# Design review: an antibody Fv against a cupin type-2 domain protein

The starting design was a 237-residue antibody Fv, modelled against strands and adjoining loops of a cupin type-2 domain-containing protein from Alphaproteobacteria. All structures and binding effects described here were computed, and none was measured.

Target sequence: MKKLNIPAAFDRIPEPWSPHIAARVNSQEVRLAKIEGSFDWHFHDGVDELFFVVKGRFVMRFRDHDVAMEEGDMIVVPANVEHMPVAGEECWVMLVEDAGTRNTGDKVTRLTRSDLPIL

Starting design: VH: QVQLVQSGGEVKKPGASVKVSCKASGYSITKSSYSWVRQAPGQGLEWMGWIIALVDFTKYAQKVQGRVSMTIDTHTSTANMELRSLRSDDTAVYYCAKFGSYDESNEEEVGEEVWGQGTTVTVSS VL: DVVMTQSPLSLPVTLGQPASISCRSSQSLQNPNGLTYLSWFQQRPGQSPRRLIYKVSNRVSGVPDRFSGSGSGTDFTLKISRVEAEDVGVYYCMQDLDYPLTFGGGTKVEIK

Here is the predicted structure of the unmutated complex.
């Protein structure tokens, strides 16, 4: 078993939209990512996704409403719900979702990462 | 109750700039997103862009990219849109709109969609 | 840009009669998750626009049930089952699948 200091682990994440695997708990994977700017509209087929703000803030944009996310806030985006995270400045998030979930969801784009680094 | 009250009409010459203000009341301006839409005389609606207040992030329609700036002033609870290098075809009524829920189940959390009354901008020499 | 085309441009209607407005998009408005992002707006004379319908057929809270939307893919219809005097105005379809958000050219409904 390996202890990880989550704030310190972000020093090992060099660029935004590059999720890194922090841990696995059963079938769930804990990922860390920096976000900055706007991601694309996407959803995860059959997979719920938890976002937790470690540092900074972002807005989770849904098609019919927005949710403000500030440091310490948590949200679970249900399976098949389309969403778009938007951050004006670098924001640090922790994700919890099924292992093997594609970071770009239903789409393959230039931001898609096929092999996530392990912290 | 959320209300959006826009600044008064303006007459400008080609090449000038205009700033349209949209004052929010009854809701925290930092908790919402705002769209700007314009309507030329006798014409349809044209989306210009939006701003997400909390994160100060903007997306502009390509047609106005480079000439438009959208900002939020939290001290005055005002969303602003500035359009530069005005042309006669920028003559229009300019609307701001607060993003909101369309479904009763979400209205208590995010509030309803609200539109300002419109601001007429006339560009003529 | 997704082009939205409405017909007719003008629709005179007798009070109490139905009205039907067509909208066509230059590409499918259906997202891979199965949802279709087409809205209808009403603009009464001298007023700001008001959303009536979202996601093709869902009425916004407070919109009378005489308004209904239908369609799929690229072809959509707004119907008013029985036109009332307050329904005078211009109606716009709008897509919000892709940026820039785009509106149709409008259909003016007027009482004959």
């Amino acid at each position: 078993m390996k202890k990880l200091n989550i704030p310190a682990a972000f020093d090992r994440i060099p660029e935004p939209w590059s999720p890194h695997i922090a841990a696995r708990v059963n079938s769930q994977e804990v990922r860390l990512a920096k976000i900055e700017g706007s991601f694309d509209w996407h959803f995860h087929d059959g997979v719920d996704e938890l976002f937790f703000v470690v540092k900074g803030r972002f807005v989770m944009r849904f098609r019919d409403h927005d949710v403000a996310m500030e440091e310490g806030d948590m949200i679970v985006v249900p399976a098949n719900v389309e969403h778009m995270p938007v951050a004006g400045e670098e924001c640090w998030v922790m994700l919890v979702e099924d292992a093997g979930t594609r970071n770009t969801g239903d789409k393959v784009t230039r931001l898609t990462r096929s092999d996530l680094p392990i912290l | 109750q959320v209300q959006l009250v826009q600044s008064g009409g303006e007459v400008k010459k080609p090449g000038a700039s205009v700033k349209v203000s949209c004052k929010a009341s009854g809701y925290s301006i930092t908790k919402s997103s705002y769209s700007w839409v314009r309507q030329a005389p006798g014409q349809g609606l044209e989306w210009m862009g939006w701003i997400i207040a909390l994160v100060d992030f903007t997306k502009y329609a390509q047609k106005v990219q480079g000439r438009v700036s959208m900002t939020i002033d939290t001290h005055t609870s005002t969303a602003n849109m500035e359009l530069r290098s005005l042309r006669s075809d920028d003559t229009a009524v300019y609307y701001c709109a607060k993003f909101g829920s369309y479904d009763e189940s979400n209205e208590e959390e995010v509030g309803e969609e609200v539109w300002g009354q419109g601001t007429t901008v006339t560009v003529s020499s | 840009d997704v082009v939205m085309t409405q017909s007719p441009l003008s629709l005179p209607v007798t009070l109490g009669q139905p009205a039907s407005i067509s909208c066509r998009s230059s590409q499918s408005l259906q997202n891979p998750n199965g949802l279709t992002y087409l809205s209808w707006f009403q603009q009464r004379p001298g007023q700001s626009p008001r959303r009536l319908i979202y996601k093709v057929s869902n009425r916004v809270s407070g919109v009378p049930d005489r308004f209904s939307g239908s369609g799929s893919g690229t072809d959509f219809t707004l119907k008013i089952s029985r036109v009332e005097a307050e329904d005078v105005g211009v109606y716009y379809c709008m897509q919000d699948l892709d940026y820039p958000l785009t509106f149709g050219g409008g259909t003016k409904v007027e009482i004959k």

Binder residues are marked VH or VL and numbered sequentially along each chain, without an antibody numbering scheme. Unmarked residues belong to the target.

CDR-H2 laid VH Trp50, VH Ile52, VH Leu54, VH Val55 and VH Phe57 over the surface around Val59, Arg61 and Val86. Nearby, VH Ser33 hydrogen-bonded to Arg61 and Asp66, while CDR-H3 rested against Asp64, His65 and Asp66. CDR-L1 met Phe43, Arg63 and Glu82, and the CDR-L3 backbone hydrogen-bonded to Arg63. Each step was built on and compared with the incumbent, the best design up to that point.

## Step 1: VL Asn31→His

Carrying VL Asn31→His, the binder was predicted to bind far more weakly than the starting design, which stayed in place. The CDR-L1 asparagine had hydrogen-bonded to Glu82. With histidine, the Fv could not be placed reliably on the target. The ring may have been too bulky for this polar contact, though there were no dependable contacts to confirm it.

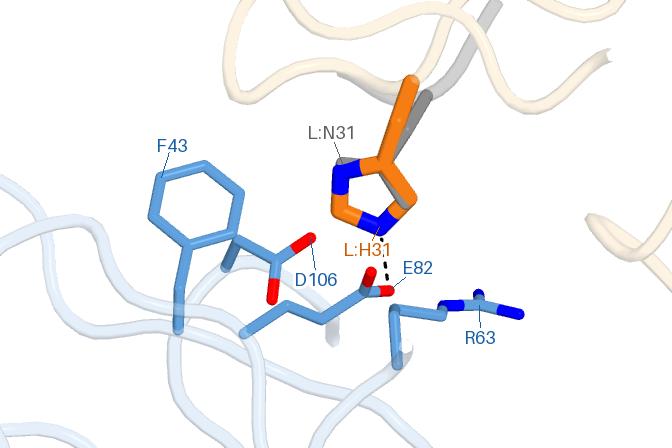
VL Asn31→His, with the old side chain gray, the new one orange, and target residues Phe43, Arg63, Glu82 and Asp106 blue. Here and below, any dashes link polar atoms that lie close in one sampled model; the description keeps to bonds found in a majority of the models.

## Step 2: VH Leu54→Met

With VH Leu54→Met, the binder was expected to hold the target much as the incumbent did, and leucine stayed. Methionine kept this CDR-H2 position against Arg57, Val59 and Ala68, reached Glu70 and added a backbone hydrogen bond to Arg57. Elsewhere, VH Tyr102 met Asp66, but VH Ser33 lost its bond to Asp66 and VH Phe99 left Asp64. The gains and losses may have cancelled.

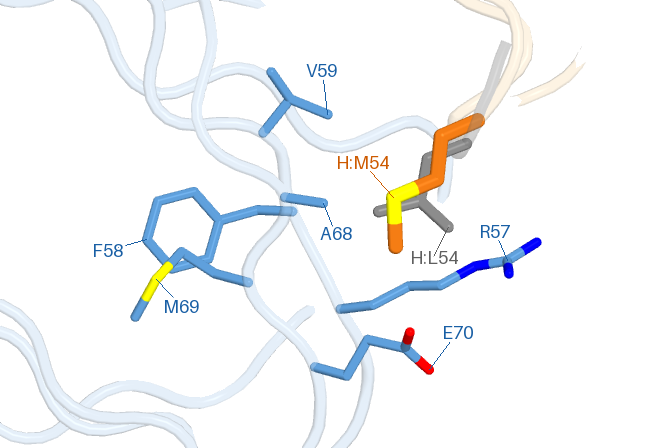
VH Leu54→Met beside Arg57, Val59, Ala68 and Glu70.

## Step 3: VL Tyr99→Trp

The VL Tyr99→Trp variant came next, and its predicted binding was far weaker than the incumbent's. The CDR-L3 tyrosine had only grazed Trp41, Arg61 and Met84, yet tryptophan left the complex without a trustworthy arrangement. Those light contacts perhaps did not mean there was room for a larger ring. Tyrosine was retained.

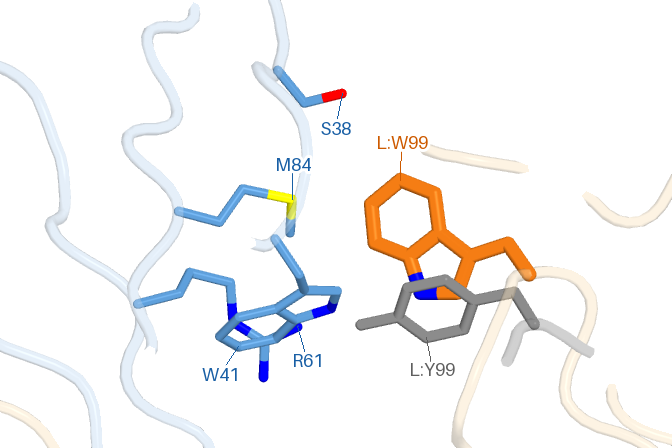
VL Tyr99→Trp near Trp41, Arg61 and Met84.

## Step 4: VL Pro32→Tyr

Against the incumbent, VL Pro32→Tyr lost on predicted binding and was dropped. Both residues lay against Phe43, so the aromatic ring found no new partner. VH Tyr102 gained contact with Asp66 and Ala68, while VH Ser33 lost its bond to Asp66 and VH Phe99 left Asp64. The same losses had been tolerated in step 2, so the contacts did not fully explain the result. Extra bulk in CDR-L1 may have contributed.

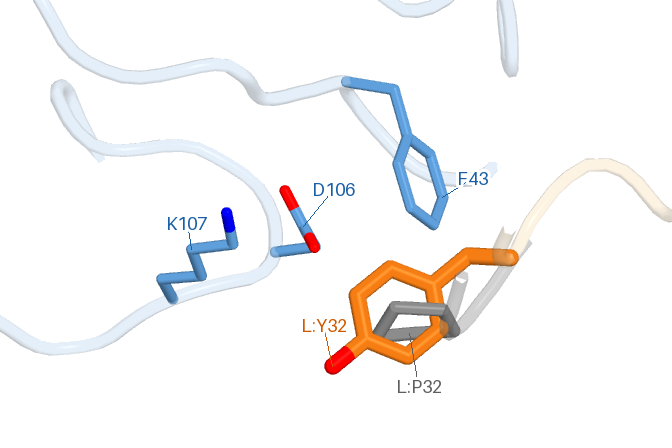
VL Pro32→Tyr with Phe43, Asp106 and Lys107.

## Step 5: VH Phe99→Arg / VL Asn31→Ser

Carrying VH Phe99→Arg / VL Asn31→Ser, the binder improved in predicted binding and became the incumbent. In CDR-H3, phenylalanine had leaned on Asp64, His65 and Asp66. Arginine formed a salt bridge with Asp66 and hydrogen-bonded to the backbone of Phe62 and Arg63, although it also lay against the like-charged Arg61. A cation plausibly suited this acidic stretch better than a nonpolar ring.

VL Ser31 preserved the hydrogen bond to Glu82, and VL Asn33 gained contact with that residue. Because the swaps came together, neither could be credited alone.

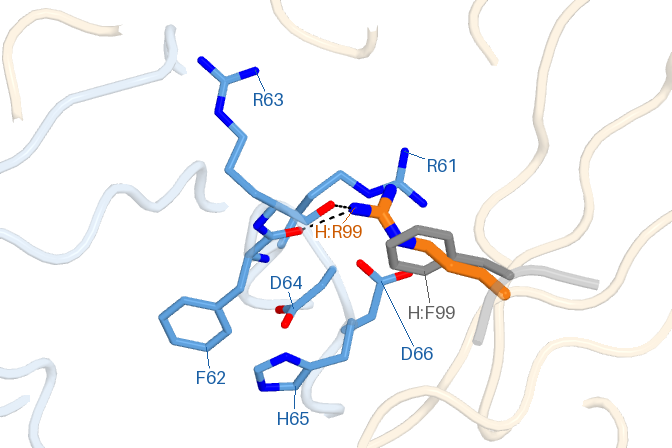
VH Phe99→Arg along the target stretch from Arg61 to Asp66.

## Step 6: VH Val55→Ser

With VH Val55→Ser, the binder was predicted to hold the target more loosely, and valine stayed. This CDR-H2 side chain had nestled among Arg57, Phe58, Val59, Val86 and Ala87. Serine touched Ala87 and hydrogen-bonded to the Val86 backbone, and VL Tyr99 gained a bond to Arg61. The new polar contacts apparently did not repay the lost nonpolar packing.

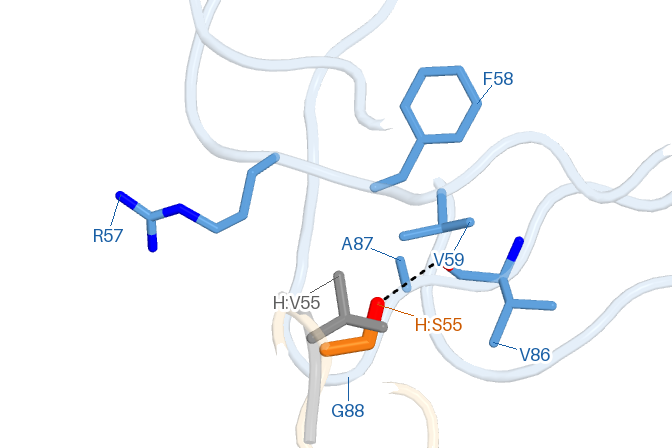
VH Val55→Ser among Arg57, Phe58, Val59, Val86 and Ala87.

## Step 7: VH Ser101→His

For the VH Ser101→His variant, computed binding was about level with the incumbent's, and the swap was not kept. Serine and histidine alike only brushed His65 and Asp66, suggesting that this CDR-H3 side chain sat at the margin of the interface.

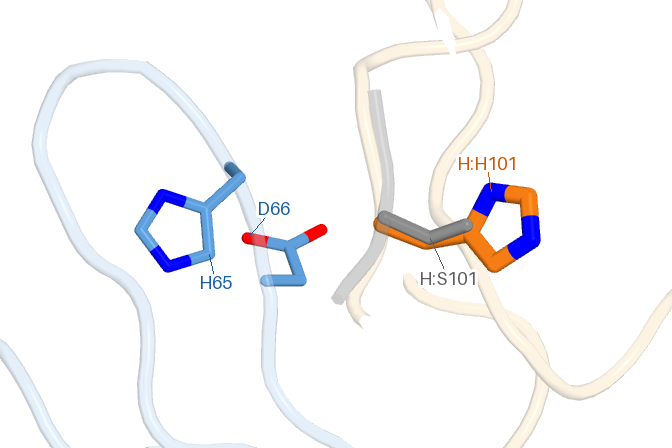
VH Ser101→His near His65 and Asp66.

## Step 8: VH Arg99→Lys

Against the incumbent, VH Arg99→Lys roughly tied on predicted binding, so arginine remained. Lysine, also close to Arg61, kept the Asp66 salt bridge and the bond to the Phe62 backbone. It lost the bond to the Arg63 backbone but lay along Asp64, His65 and Asp66. The shared positive charge seemed to matter more than the shape of the group carrying it.

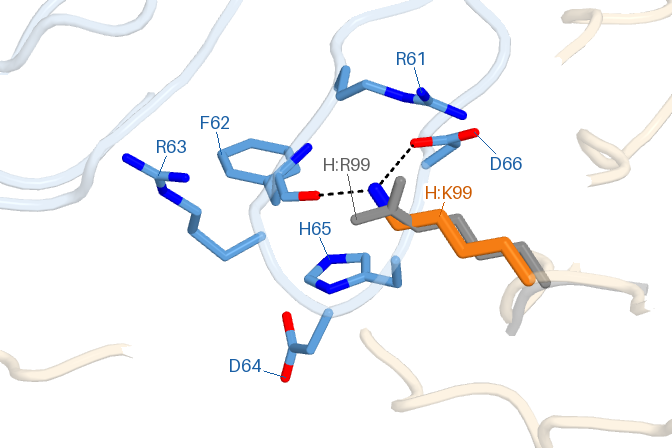
VH Arg99→Lys with target residues Arg61 through Asp66.

## Step 9: VH Ser33→His

Carrying VH Ser33→His, the binder was severely impaired in predicted binding, and the swap was discarded. The CDR-H1 serine had hydrogen-bonded to Arg61 and Asp66, whereas histidine scarcely touched either. VL Pro32 also came away from Phe43, although VL Tyr99 gained a bond to Arg61. A small hydroxyl probably fitted between these charged side chains in a way the ring could not.

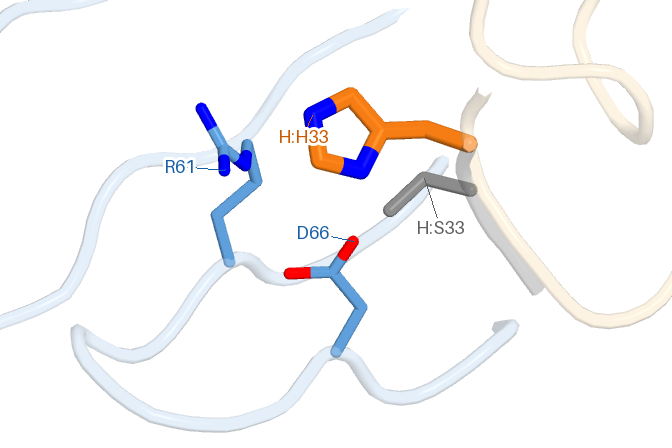
VH Ser33→His beside Arg61 and Asp66.

## Step 10: VH Val110→Tyr

With VH Val110→Tyr, the binder was predicted to grip the target more tightly, and it became the incumbent. This CDR-H3 valine had touched His65 in the starting design but by now had no consistent partner. Tyrosine reached His65 and Val67, and VH Arg99 also settled against His65. The longer aromatic side chain likely closed a gap that valine had left open.

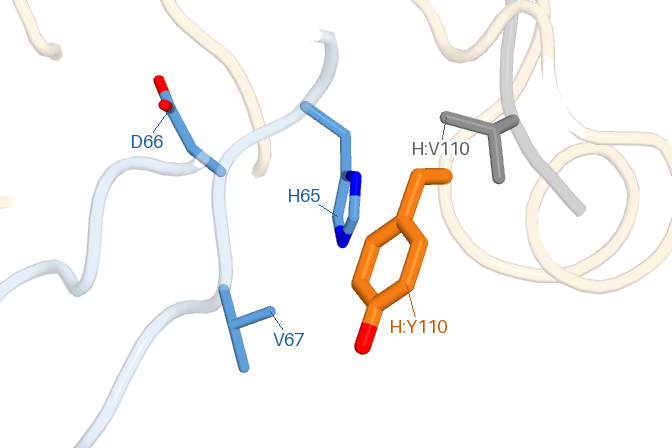
VH Val110→Tyr near His65, Asp66 and Val67, with the old binder laid onto the new pose.

## Step 11: VH Phe57→Leu / VL Tyr37→Arg

The VH Phe57→Leu / VL Tyr37→Arg variant had far weaker predicted binding than the incumbent, and neither swap was kept. The CDR-H2 phenylalanine had covered Gly37, Ser38 and Val86. The CDR-L1 tyrosine had lain against Arg63 and Glu82, hydrogen-bonding to the latter. No reliable binding mode emerged for the variant. Losing either ring, or placing a positive charge beside Arg63, could have been responsible, and these causes could not be separated.

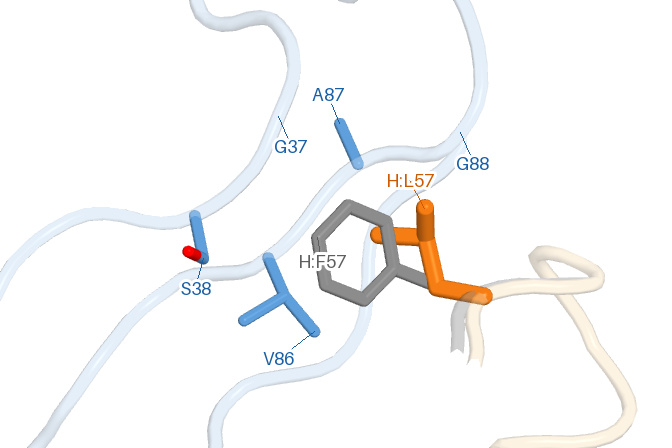
VH Phe57→Leu with Gly37, Ser38 and Val86.

## Step 12: VL Tyr37→Gly

Against the incumbent, VL Tyr37→Gly lost on modelled binding and was set aside. Removing the side chain ended its contacts with Arg63 and Glu82, including the hydrogen bond. VL Lys55 gained a salt bridge to Asp64, which apparently could not replace the tyrosine's combination of a flat surface and a hydroxyl.

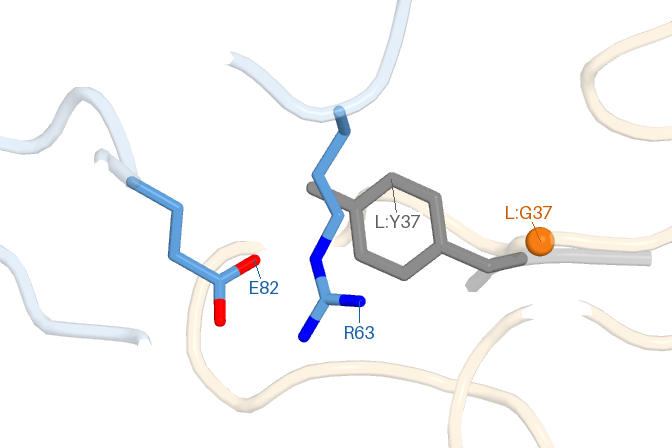
VL Tyr37→Gly beside Arg63 and Glu82.

## Step 13: VH Ile52→Leu

Carrying VH Ile52→Leu, the binder improved in computed binding and took over as incumbent. Both isomers contacted Val59, Arg61 and Val86 from CDR-H2. Elsewhere, VH Arg99 rested against Asp66 and VL Tyr99 hydrogen-bonded to Arg61, though that bond had also appeared in the losing steps 6 and 9. Moving the side-chain branch outward may have refined the fit, but the contacts gave no clear explanation.

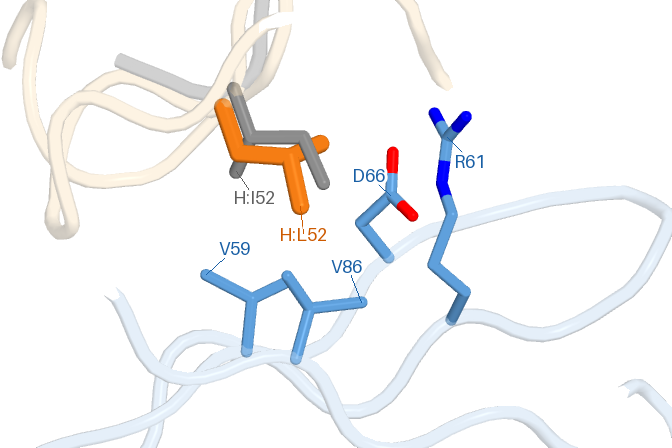
VH Ile52→Leu among Val59, Arg61, Asp66 and Val86.

## Step 14: VH Tyr102→Trp

With VH Tyr102→Trp, the binder was expected to bind about as well as the incumbent, and tyrosine stayed. The CDR-H3 tyrosine had touched Asp64. Tryptophan added contact with Arg63 and a backbone hydrogen bond to Asp64. VH Ser101 also bonded to Asp64, while VH Arg99 lost its packing against Asp66. The added bonds may have been worth little more than those to the water they displaced.

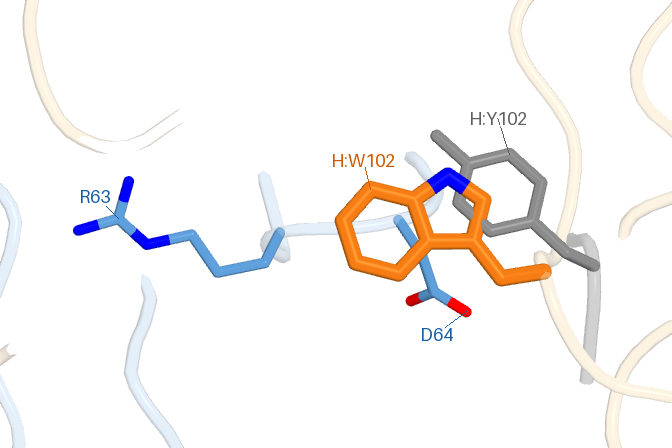
VH Tyr102→Trp next to Arg63 and Asp64.

## Step 15: VL Pro32→Gly

For the VL Pro32→Gly variant, predicted binding was on par with the incumbent's, and proline was retained. Glycine only skimmed Phe43, on which proline had rested. Together with step 4, this suggested that the contact was worth little and that the position accepted a smaller residue more readily than a bulky one.

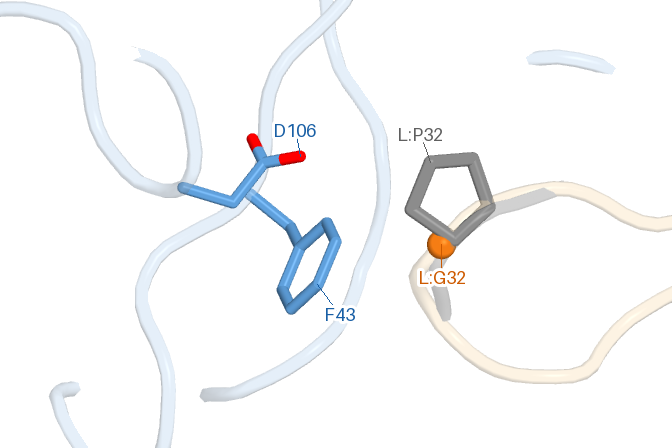
VL Pro32→Gly near Phe43 and Asp106.

## Step 16: VL Tyr54→Phe

Against the incumbent, VL Tyr54→Phe came out about even on predicted binding and was not adopted. Neither residue at this framework position made lasting contact with the target, so the hydroxyl presumably had little part in the interface.

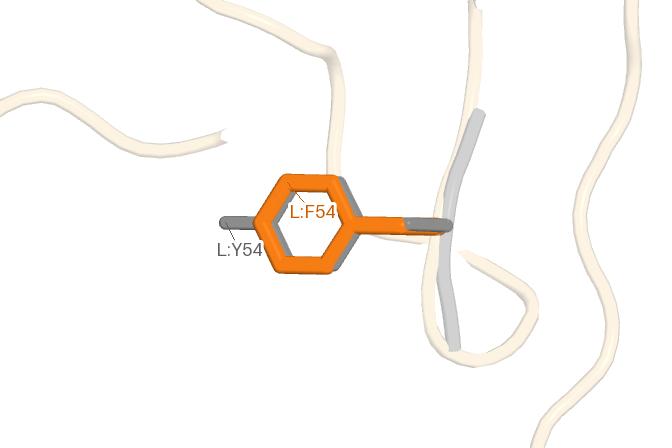
VL Tyr54→Phe, with no target residue close enough to be drawn.

## Step 17: VH Leu54→Gln

Carrying VH Leu54→Gln, the binder was greatly impaired in predicted binding, and leucine stayed. Glutamine kept contact with Val59 and Ala68 but lost Arg57 and Glu70. VH Val55 also left Ala87, and VL Tyr99 lost its bond to Arg61. Since the similarly sized methionine had been tolerated, the amide's polarity was a likelier cause than its size.

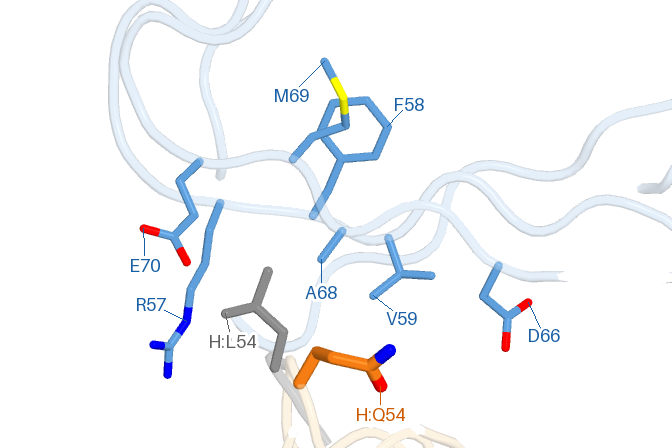
VH Leu54→Gln beside Arg57, Val59, Ala68 and Glu70.

## The final design

The best design was the incumbent from step 13, carrying VH Ile52→Leu / VH Phe99→Arg / VH Val110→Tyr / VL Asn31→Ser. Its predicted binding was far better than the starting design's, and its interface was modelled with confidence.

Final design: VH: QVQLVQSGGEVKKPGASVKVSCKASGYSITKSSYSWVRQAPGQGLEWMGWILALVDFTKYAQKVQGRVSMTIDTHTSTANMELRSLRSDDTAVYYCAKRGSYDESNEEEYGEEVWGQGTTVTVSS VL: DVVMTQSPLSLPVTLGQPASISCRSSQSLQSPNGLTYLSWFQQRPGQSPRRLIYKVSNRVSGVPDRFSGSGSGTDFTLKISRVEAEDVGVYYCMQDLDYPLTFGGGTKVEIK

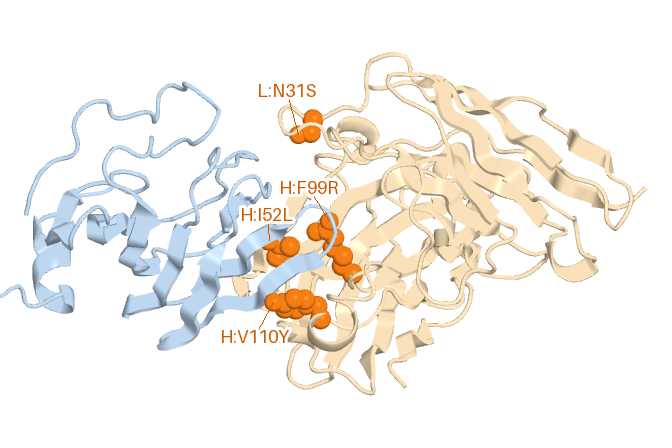
The whole final complex, with the target pale blue, the binder pale orange and the side chains that differ from the start as orange spheres.

## What this target wants from a binder

The predictions favored nonpolar CDR-H2 side chains over the patch around Val59, Ala68 and Val86: leucine at VH 52, leucine or methionine at VH 54, and valine at VH 55. Along the stretch from Arg61 to Val67, they favored a small hydrogen-bonding serine at VH 33 and a tyrosine at VH 110. Arginine and lysine served about equally at VH 99, opposite Asp66, though the gain from that charge was never isolated. At Glu82, the preferred designs offered hydrogen bonds from VL Tyr37 and a small polar residue at VL 31.

The predictions disfavored polar swaps at VH 54 and VH 55, removal of the VL Tyr37 side chain, and bulkier rings at VH 33, VL 31, VL 32 and VL 99. Swaps at VH 101, VH 102 and VL 54 made little difference. On this evidence, extra size looked most promising where a side chain fell short of the target, as at VH 110, and risky where a small residue already held a hydrogen bond.